Side-chain changes in a minibinder against a GDSL lipolytic enzyme from Eubacteriales

Target sequence: MDYENITERRILVFGDSNTYGYDPERDGRYGETERYPCRIQALLGPGWTVIEEGLPGRTAVFDDPVTEGLCGLSYLTPCMMSHAPLDTLVVMLGTNDTKERFGCNAYLIAQGIGRLLKKAADTDAWRDKPDILAVCPAPIVPAYESLVFRNALGGGCAEKAAALAQELEPVVLQLGARFLDAGRVPGVEVHPLDGIHLTRSAHAALAQALVEVLKT

Starting binder, 64 residues: MITPEQMDTKLKMLILIAKKRGLPDDEKFLKDAYKIFKANGGKLSDEDIKIVNAIDDRLTLDRI

The two are predicted to dock like this:
């Protein structure tokens, strides 16, 4: 495919409710000046196009028996092709894969994300060559067990989420992709209201860290 | 074991969700339960806790 007339660098941001920008203070969505994909667009400025693909509940590889259409692997290929050409794909998934009903530990969740990233690299949507930035999400914190959404997730999510970065980094690097641990970015934290979703200021801090990696 | 601070947070957020999604029967029950909770030193009956958890299940299942 000839993309000579498509001059902006195109970044697809693929994720879940934290990419969507769920606002636990309002049961709503952070605005275009607040949620991290939009902040990345503002920080990069002209010459770049940041494409949002955040879906609340999205998993890397699981078909959810309760809600249809949440499997990232099933949607990834048509999503990437519809937004072609892509220069970079940013993936932040794994939070919903910790749900008790999926029955997988952090090692297996990381393997599933690796499978998603392999599929992305092999998808016919790249301007030139694949460039994937895999982001380990900020962990669900233990307090979530006593807060809203606990029953939607099931038990044991915080332990799996805390272990995910250690399991995921080697998988990502072995694939030749780039890695960022959002849980280690200063100022990135989950909201105490639910123990799951990023604060408004965490969106700002994450966007700043991502822009530095994206410009490399 | 849920602390009184955690139950306070949970009830406030469930009230918000019930209001935002237009569920007046759930909103009324949760507000009444919150009044009892605050009046009784951060405690609810086991029966009220079960109902709060059933509301949580119904309101939140597919939101994350």
């Amino acid at each position: 495919m000839d993309y000579e007339n498509i001059t902006e660098r195109r970044i697809l941001v693929f994720g879940d409710s934290n990419t969507y920008g769920y606002d636990p203070e309002r049961d709503g969505r952070y605005g275009e000046t607040e949620r991290y994909p939009c902040r990345i667009q503002a920080l990069l400025g002209p010459g770049w196009t940041v494409i949002e693909e955040g879906l609340p509940g999205r998993t890397a590889v699981f078909d959810d028996p309760v809600t249809e259409g949440l499997c990232g692997l099933s949607y990834l290929t048509p999503c990437m092709m519809s937004h072609a050409p892509l220069d970079t794909l940013v993936v932040m998934l794994g939070t919903n894969d910790t749900k008790e009903r999926f029955g997988c530990n952090a090692y297996l969740i990381a393997q599933g994300i690796g499978r998603l990233l392999k599929k992305a690299a092999d998808t016919d949507a790249w301007r030139d060559k694949p460039d994937i930035l895999a982001v380990c999400p900020a962990p669900i914190v233990p307090a979530y067990e006593s807060l809203v959404f606990r029953n939607a997730l099931g038990g044991g999510c915080a332990e799996k989420a805390a272990a995910l970065a250690q399991e995921l980094e080697p998988v990502v690097l072995q694939l030749g992709a780039r890695f960022l641990d959002a849980g280690r970015v200063p100022g990135v934290e989950v909201h105490p209201l639910d123990g799951i979703h990023l604060t408004r200021s965490a969106h700002a801090a994450l966007a700043q860290a991502l822009v530095e990696v994206l410009k490399t | 074991m849920i602390t009184p601070e955690q139950m306070d947070t949970k009830l406030k957020m469930l009230i918000l969700i019930a209001k935002k999604r237009g569920l007046p029967d759930d909103e009324k029950f949760l507000k009444d339960a919150y009044k009892i909770f605050k009046a009784n030193g951060g405690k609810l009956s086991d029966e009220d806790i079960k109902i709060v958890n059933a509301i949580d299940d119904r309101l939140t299942l597919d939101r994350i």

The site on the enzyme consists mostly of loops. The binder's first helix lies against the target's Pro24, Arg26 and Asp27 and a largely hydrophobic patch of Leu147, Val148, Phe149 and Leu193. Its third helix meets target Val148, Phe149 and Asn151, and its tail reaches target Val66, Lys99, Leu153 and His197. All structures and binding effects described here are computed, not measured. Each design is made from the best design so far, and the changed residues are always the binder's.

Against the starting design, glutamate in place of Asp56 with leucine in place of Ile64 is predicted to give a poorer binder. Asp56, in the third helix, hydrogen bonds to the backbone of target Phe149. Glutamate, one carbon longer, still touches target Val148 but loses that bond. At the end of the tail, leucine keeps target Lys99, Phe149 and Leu153 but not His197. Either loss could account for the result.

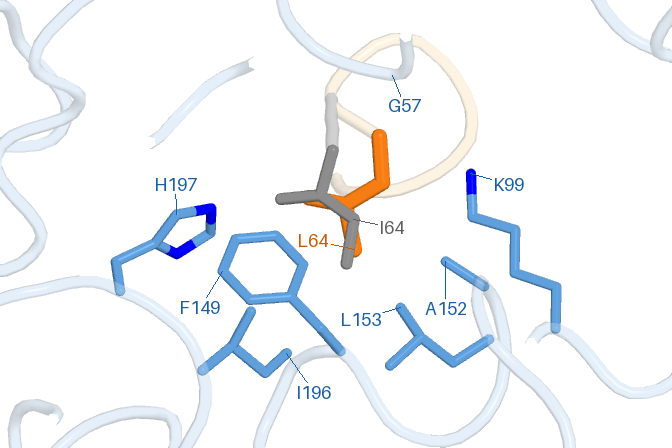
Leucine in place of Ile64 near target Lys99, Phe149 and His197, with the old side chain gray, the new one orange and target residues blue. These views use one predicted model apiece and draw its polar contacts as dashes; the description keeps to bonds found in a majority of the models.

With arginine in place of Lys20 and tryptophan in place of Thr60, predicted affinity decreases. Arginine rests against target Asp27 as lysine does. In the third helix, Thr60 sits against target Phe149, whereas tryptophan meets Ala152 instead, and the tail loses target Val66 and His197. The bulky ring may displace the tail, although its effect is not isolated.

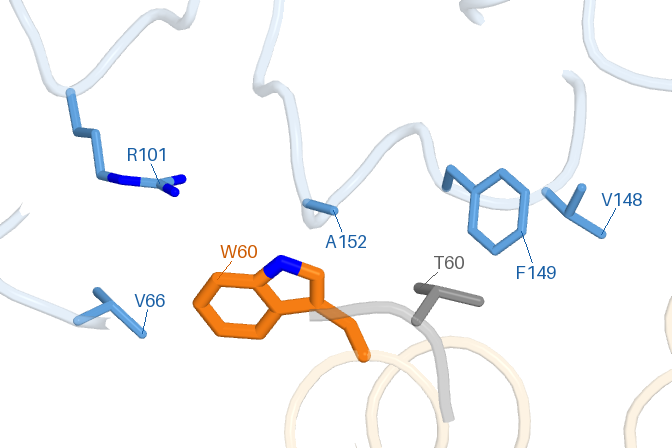
Tryptophan in place of Thr60, with target Val66, Phe149 and Ala152.

The predicted outcome for tyrosine in place of Asp56 is a large loss. The binder no longer has a reliable modelled position on the target. An aromatic ring probably cannot fit where the short aspartate approaches target Val148 and the Phe149 backbone.

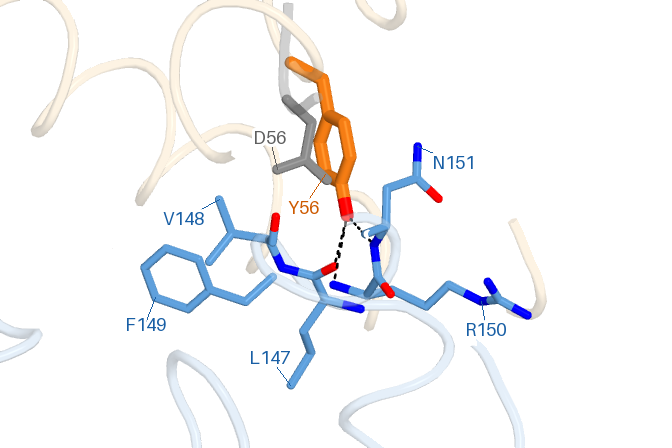
Tyrosine in place of Asp56, with target Val148, Phe149 and Asn151.

Alanine in place of Ile17 is predicted to leave a much poorer binder. Ile17, in the first helix, lies against target Asp27, and with alanine the binding mode becomes uncertain. A methyl group presumably fills too little of this space.

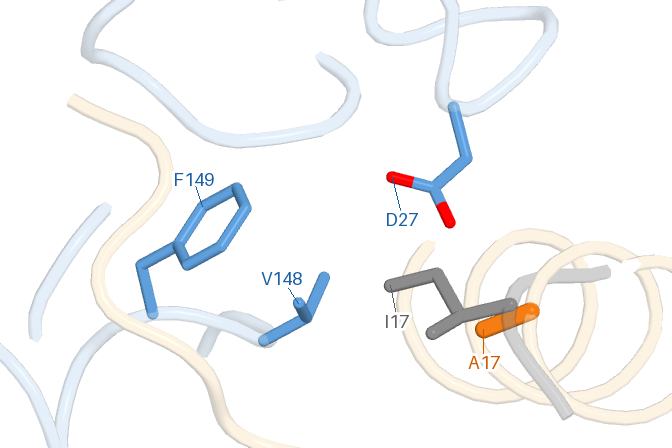
Alanine in place of Ile17, with target Asp27, Val148 and Phe149.

With phenylalanine in place of Leu16, predicted affinity falls sharply. Leu16, also in the first helix, leans on target Arg26, and the variant yields no convincing complex. Both side chains are hydrophobic, so the ring's size or shape is the likelier problem.

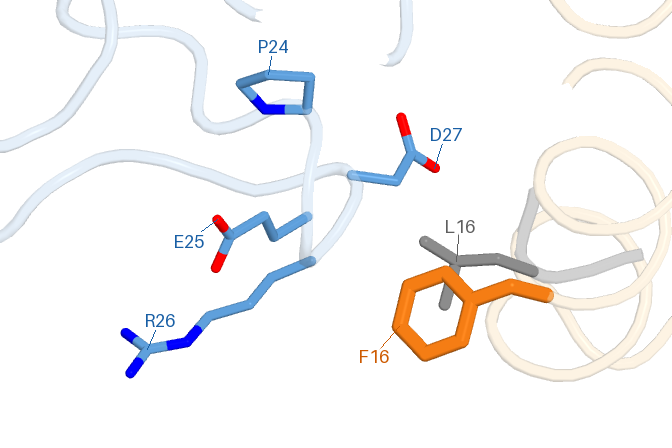
Phenylalanine in place of Leu16, with target Pro24, Glu25, Arg26 and Asp27.

For arginine in place of both Asp57 and Thr60, the computed outcome is a loss. Asp57, in the third helix, hydrogen bonds to target Asn151, which Arg57 only grazes. Arg60 gives up target Phe149 and finds no steady partner. Binder Leu61 shifts from target Val66 to Val148 and Phe149, apparently without making up the difference.

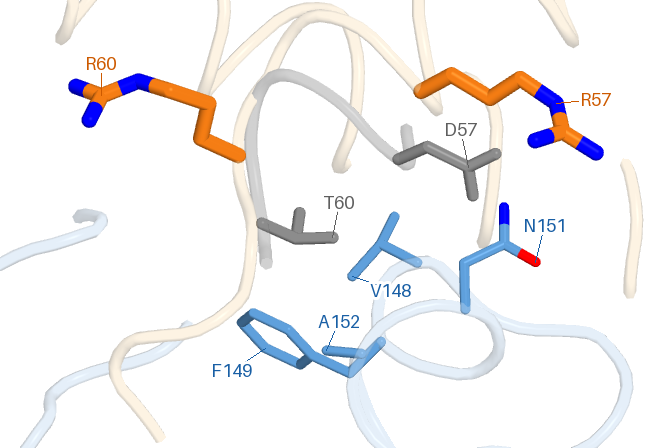
Arginine in place of Thr60 and Asp57, with target Phe149 and Asn151.

Phenylalanine in place of Lys20 with alanine in place of Asp57 is predicted to bind far more weakly. No dependable placement emerges. The pair removes a positive charge beside target Asp27 and the group that hydrogen bonds to target Asn151, and the two effects cannot be separated.

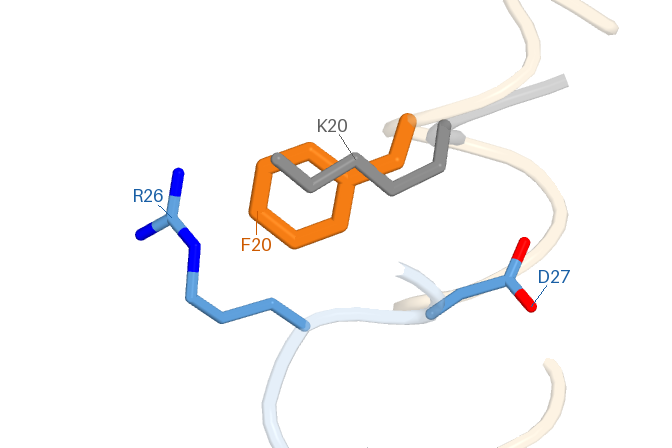
Phenylalanine in place of Lys20, with target Arg26 and Asp27.

With valine in place of Leu16 and arginine in place of Ile17, expected affinity drops steeply. The arrangement of the complex is again uncertain. Valine may be too short to reach target Arg26, or arginine, despite a charge that complements target Asp27, may fill the isoleucine's space badly.

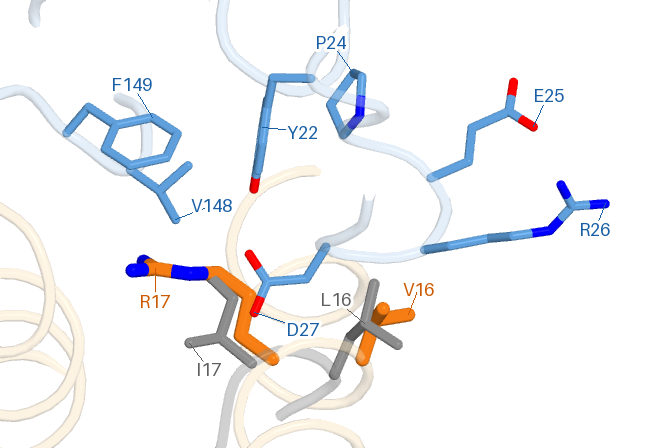
Arginine in place of Ile17 and valine in place of Leu16, with target Arg26, Asp27 and Phe149.

The predicted outcome for asparagine in place of Asp56 with arginine in place of Asp57 is a gain. Asparagine is about the size of aspartate but can donate hydrogen bonds, which suits a backbone carbonyl, and its bond goes to the backbone of target Val148 instead of Phe149. Binder Thr60 now also touches Val148 and bonds to its backbone. Arg57 lies against target Asn151 without the former hydrogen bond. The new bonds plausibly help, but neither change is tested alone. Both are carried forward.

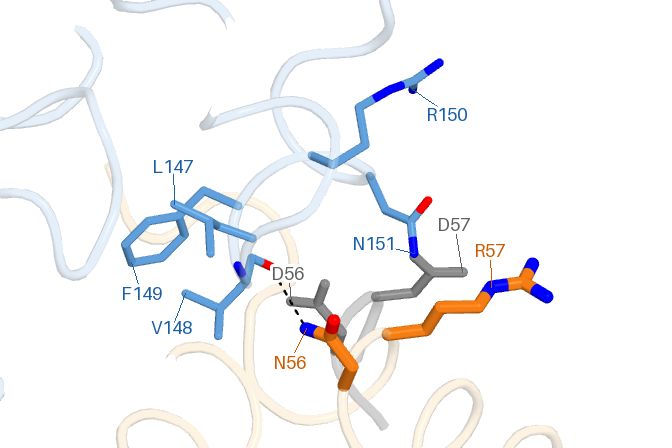
Asparagine in place of Asp56 and arginine in place of Asp57, with target Val148, Phe149 and Asn151.

Against this new best design, isoleucine in place of Leu14 with arginine in place of Asn56 is predicted to make a much poorer binder. Both original residues contact target Val148, Leu14 from the first helix, and the variant cannot be placed with confidence. Crowding at position 56 would fit the tyrosine result, though altered branching at position 14 may contribute.

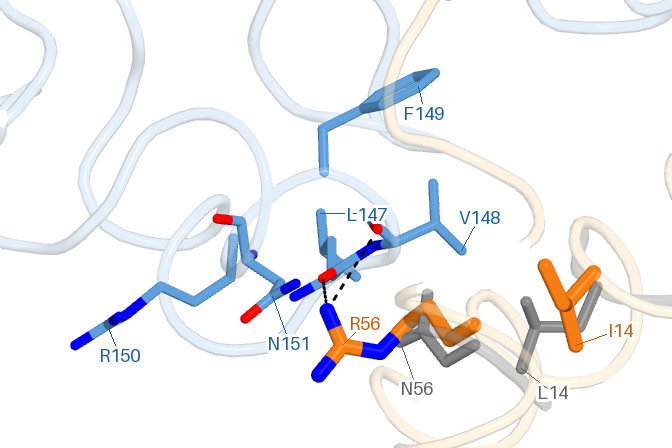
Arginine in place of Asn56 and isoleucine in place of Leu14, with target Leu147, Val148 and Phe149.

With tyrosine in place of Ile17, computed affinity decreases. Tyrosine keeps target Asp27, reaches Val148 and Phe149, and hydrogen bonds to Tyr22, while binder Arg63 gains a salt bridge to Asp27. However, binder Met13 loses target Phe149 and Asp194, and Leu16 loses target Glu25. The ring seems to win its contacts at the expense of its neighbours on the helix.

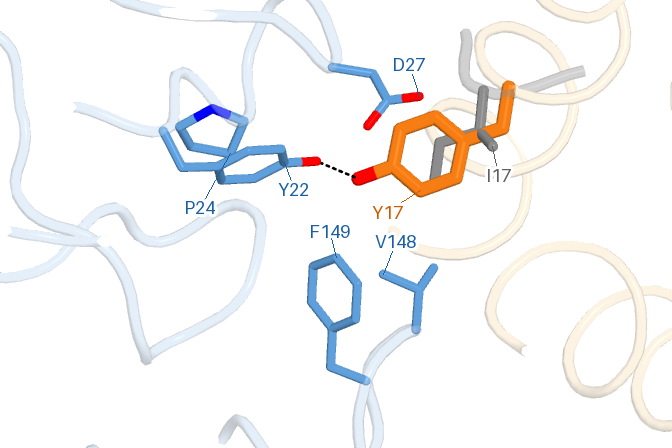
Tyrosine in place of Ile17, with target Tyr22, Asp27, Val148 and Phe149.

For glutamine in place of Leu16 with methionine in place of Asn56, the prediction is a large loss. Glutamine only brushes target Glu25 and Arg26, where leucine packs, suggesting that these charged residues offer mainly their nonpolar parts to the binder. Methionine touches target Val148 but cannot reproduce the backbone hydrogen bond. Binder Arg63 again pairs with target Asp27, without rescuing the design.

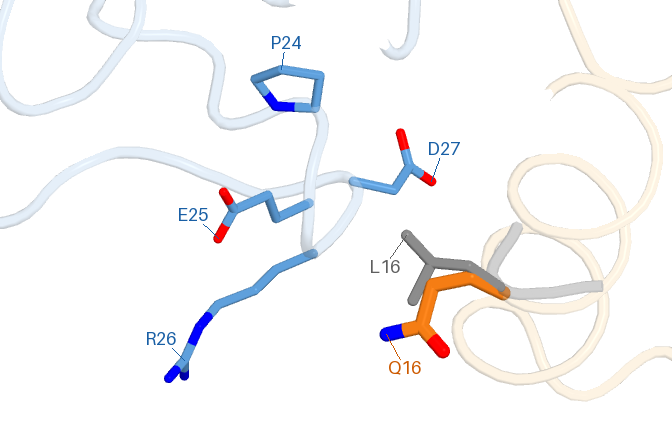
Glutamine in place of Leu16, with target Glu25 and Arg26.

Phenylalanine in place of Arg21 with arginine in place of Ile64 is expected to weaken binding greatly. No trustworthy complex results. The former removes the first helix's salt bridge to target Asp27, and the latter brings a long, charged side chain to target Phe149 and Leu153. Either could be responsible.

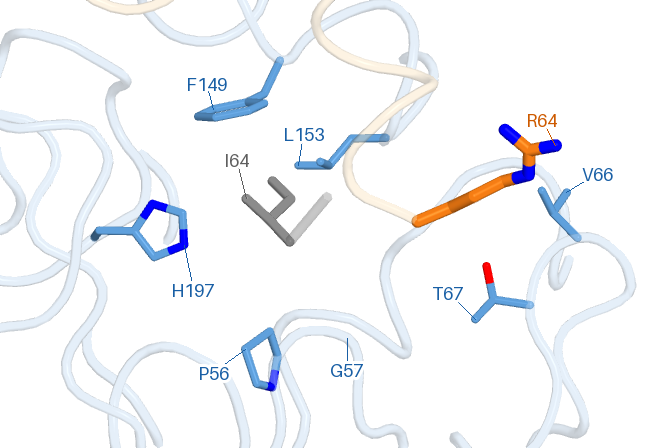
Arginine in place of Ile64, laid onto the earlier design's pose, with target Gly57, Phe149, Leu153 and His197.

With isoleucine in place of Leu16 and valine in place of Ile64, predicted affinity increases. Isoleucine retains target Glu25 and Arg26, while binder Met13 gains target Tyr22 and Lys20 bonds to the backbone of target Asp27. The smaller valine keeps target Phe149, Leu153 and a backbone bond to Gly57, but releases Lys99 and His197. Binder Arg57 also leaves target Asn151. A better seated first helix may outweigh these losses, and both changes are kept.

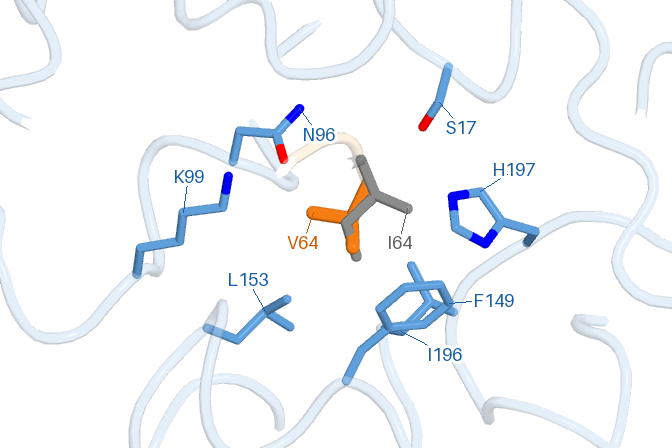
Valine in place of Ile64, with target Lys99, Phe149, Leu153 and His197.

The modelled outcome for valine in place of Ile2 with leucine in place of Ile16, compared with the best design so far, is a loss. Near the amino terminus, valine scarcely reaches target Ser146, which Ile2 covers. Leucine still meets target Glu25 and Arg26, but the newly gained contacts of binder Met13 and Lys20 disappear. This hints that they depend on Ile16, though the shortening at position 2 may also matter.

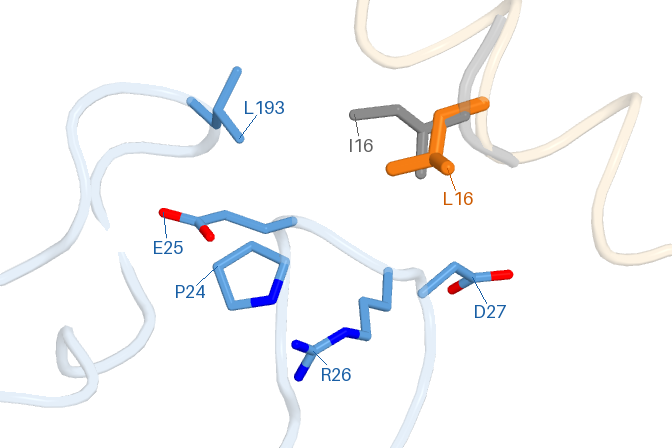
Leucine in place of Ile16, with target Glu25, Arg26 and Asp27.

Phenylalanine in place of Asp62 is predicted to give a better binder. Asp62, in the tail, has no steady partner, and the ring only skims target Val66 and Thr67, so direct contact explains little. Binder Arg63 gains a hydrogen bond to target Tyr22 and Val64 settles against target Pro56 and Gly57, while Thr60 loses target Val148 and Met13 loses target Asp194. The benefit may come from repositioning the tail or removing a negative charge. The change is retained.

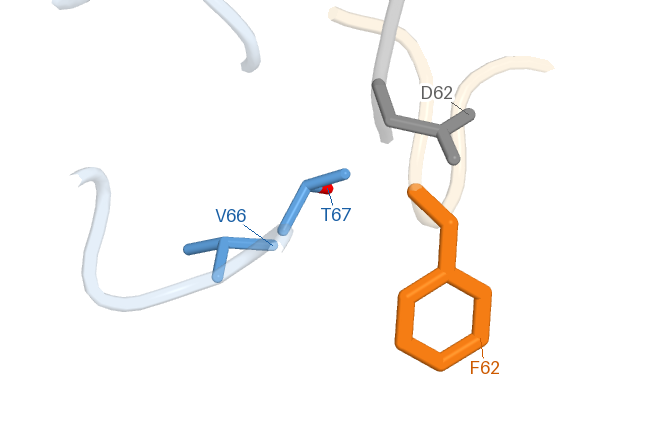
Phenylalanine in place of Asp62, with target Val66 and Thr67.

The best design overall carries Ile16, Asn56, Arg57, Phe62 and Val64. Its modelled interface is confident, and it is predicted to bind far better than the starting design.

Final binder: MITPEQMDTKLKMLIIIAKKRGLPDDEKFLKDAYKIFKANGGKLSDEDIKIVNAINRRLTLFRV

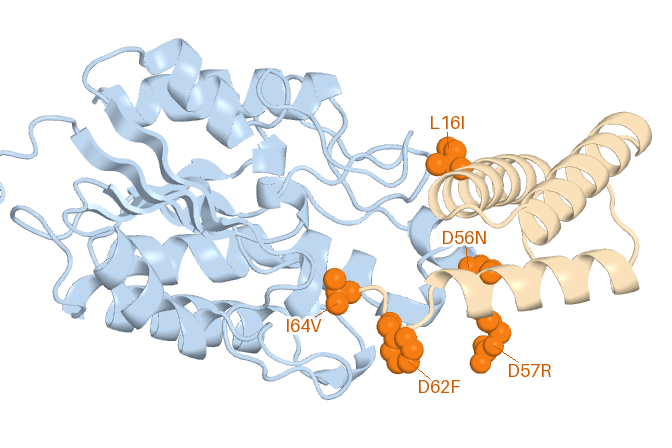
The whole final complex, with the target pale blue, the binder pale orange and side chains that differ from the start as orange spheres.

The predictions favor a first helix with mid-sized aliphatic side chains at positions 16 and 17, against target Glu25, Arg26 and Asp27. Binder Thr9, Met13 and Leu14 cover the target's Leu147, Val148, Phe149 and Leu193, and Ile2 and Gln6 meet its Ser146. Positive charge from binder Lys20, Arg21 and Arg63 surrounds target Asp27. In the third helix, the predictions favor a short hydrogen-bonding residue at position 56, beside the target Val148 backbone, and a compact one at position 60, against target Phe149. In the tail, they favor phenylalanine over aspartate at position 62 and a small hydrophobic residue at position 64, near target Pro56, Gly57, Thr67 and Leu70. They disfavor aromatic rings at positions 16, 17 and 56, alanine at 17 and, on the weaker evidence of paired changes, long or bulky side chains at 56, 60 and 64 and loss of the positive charge at 20 or 21.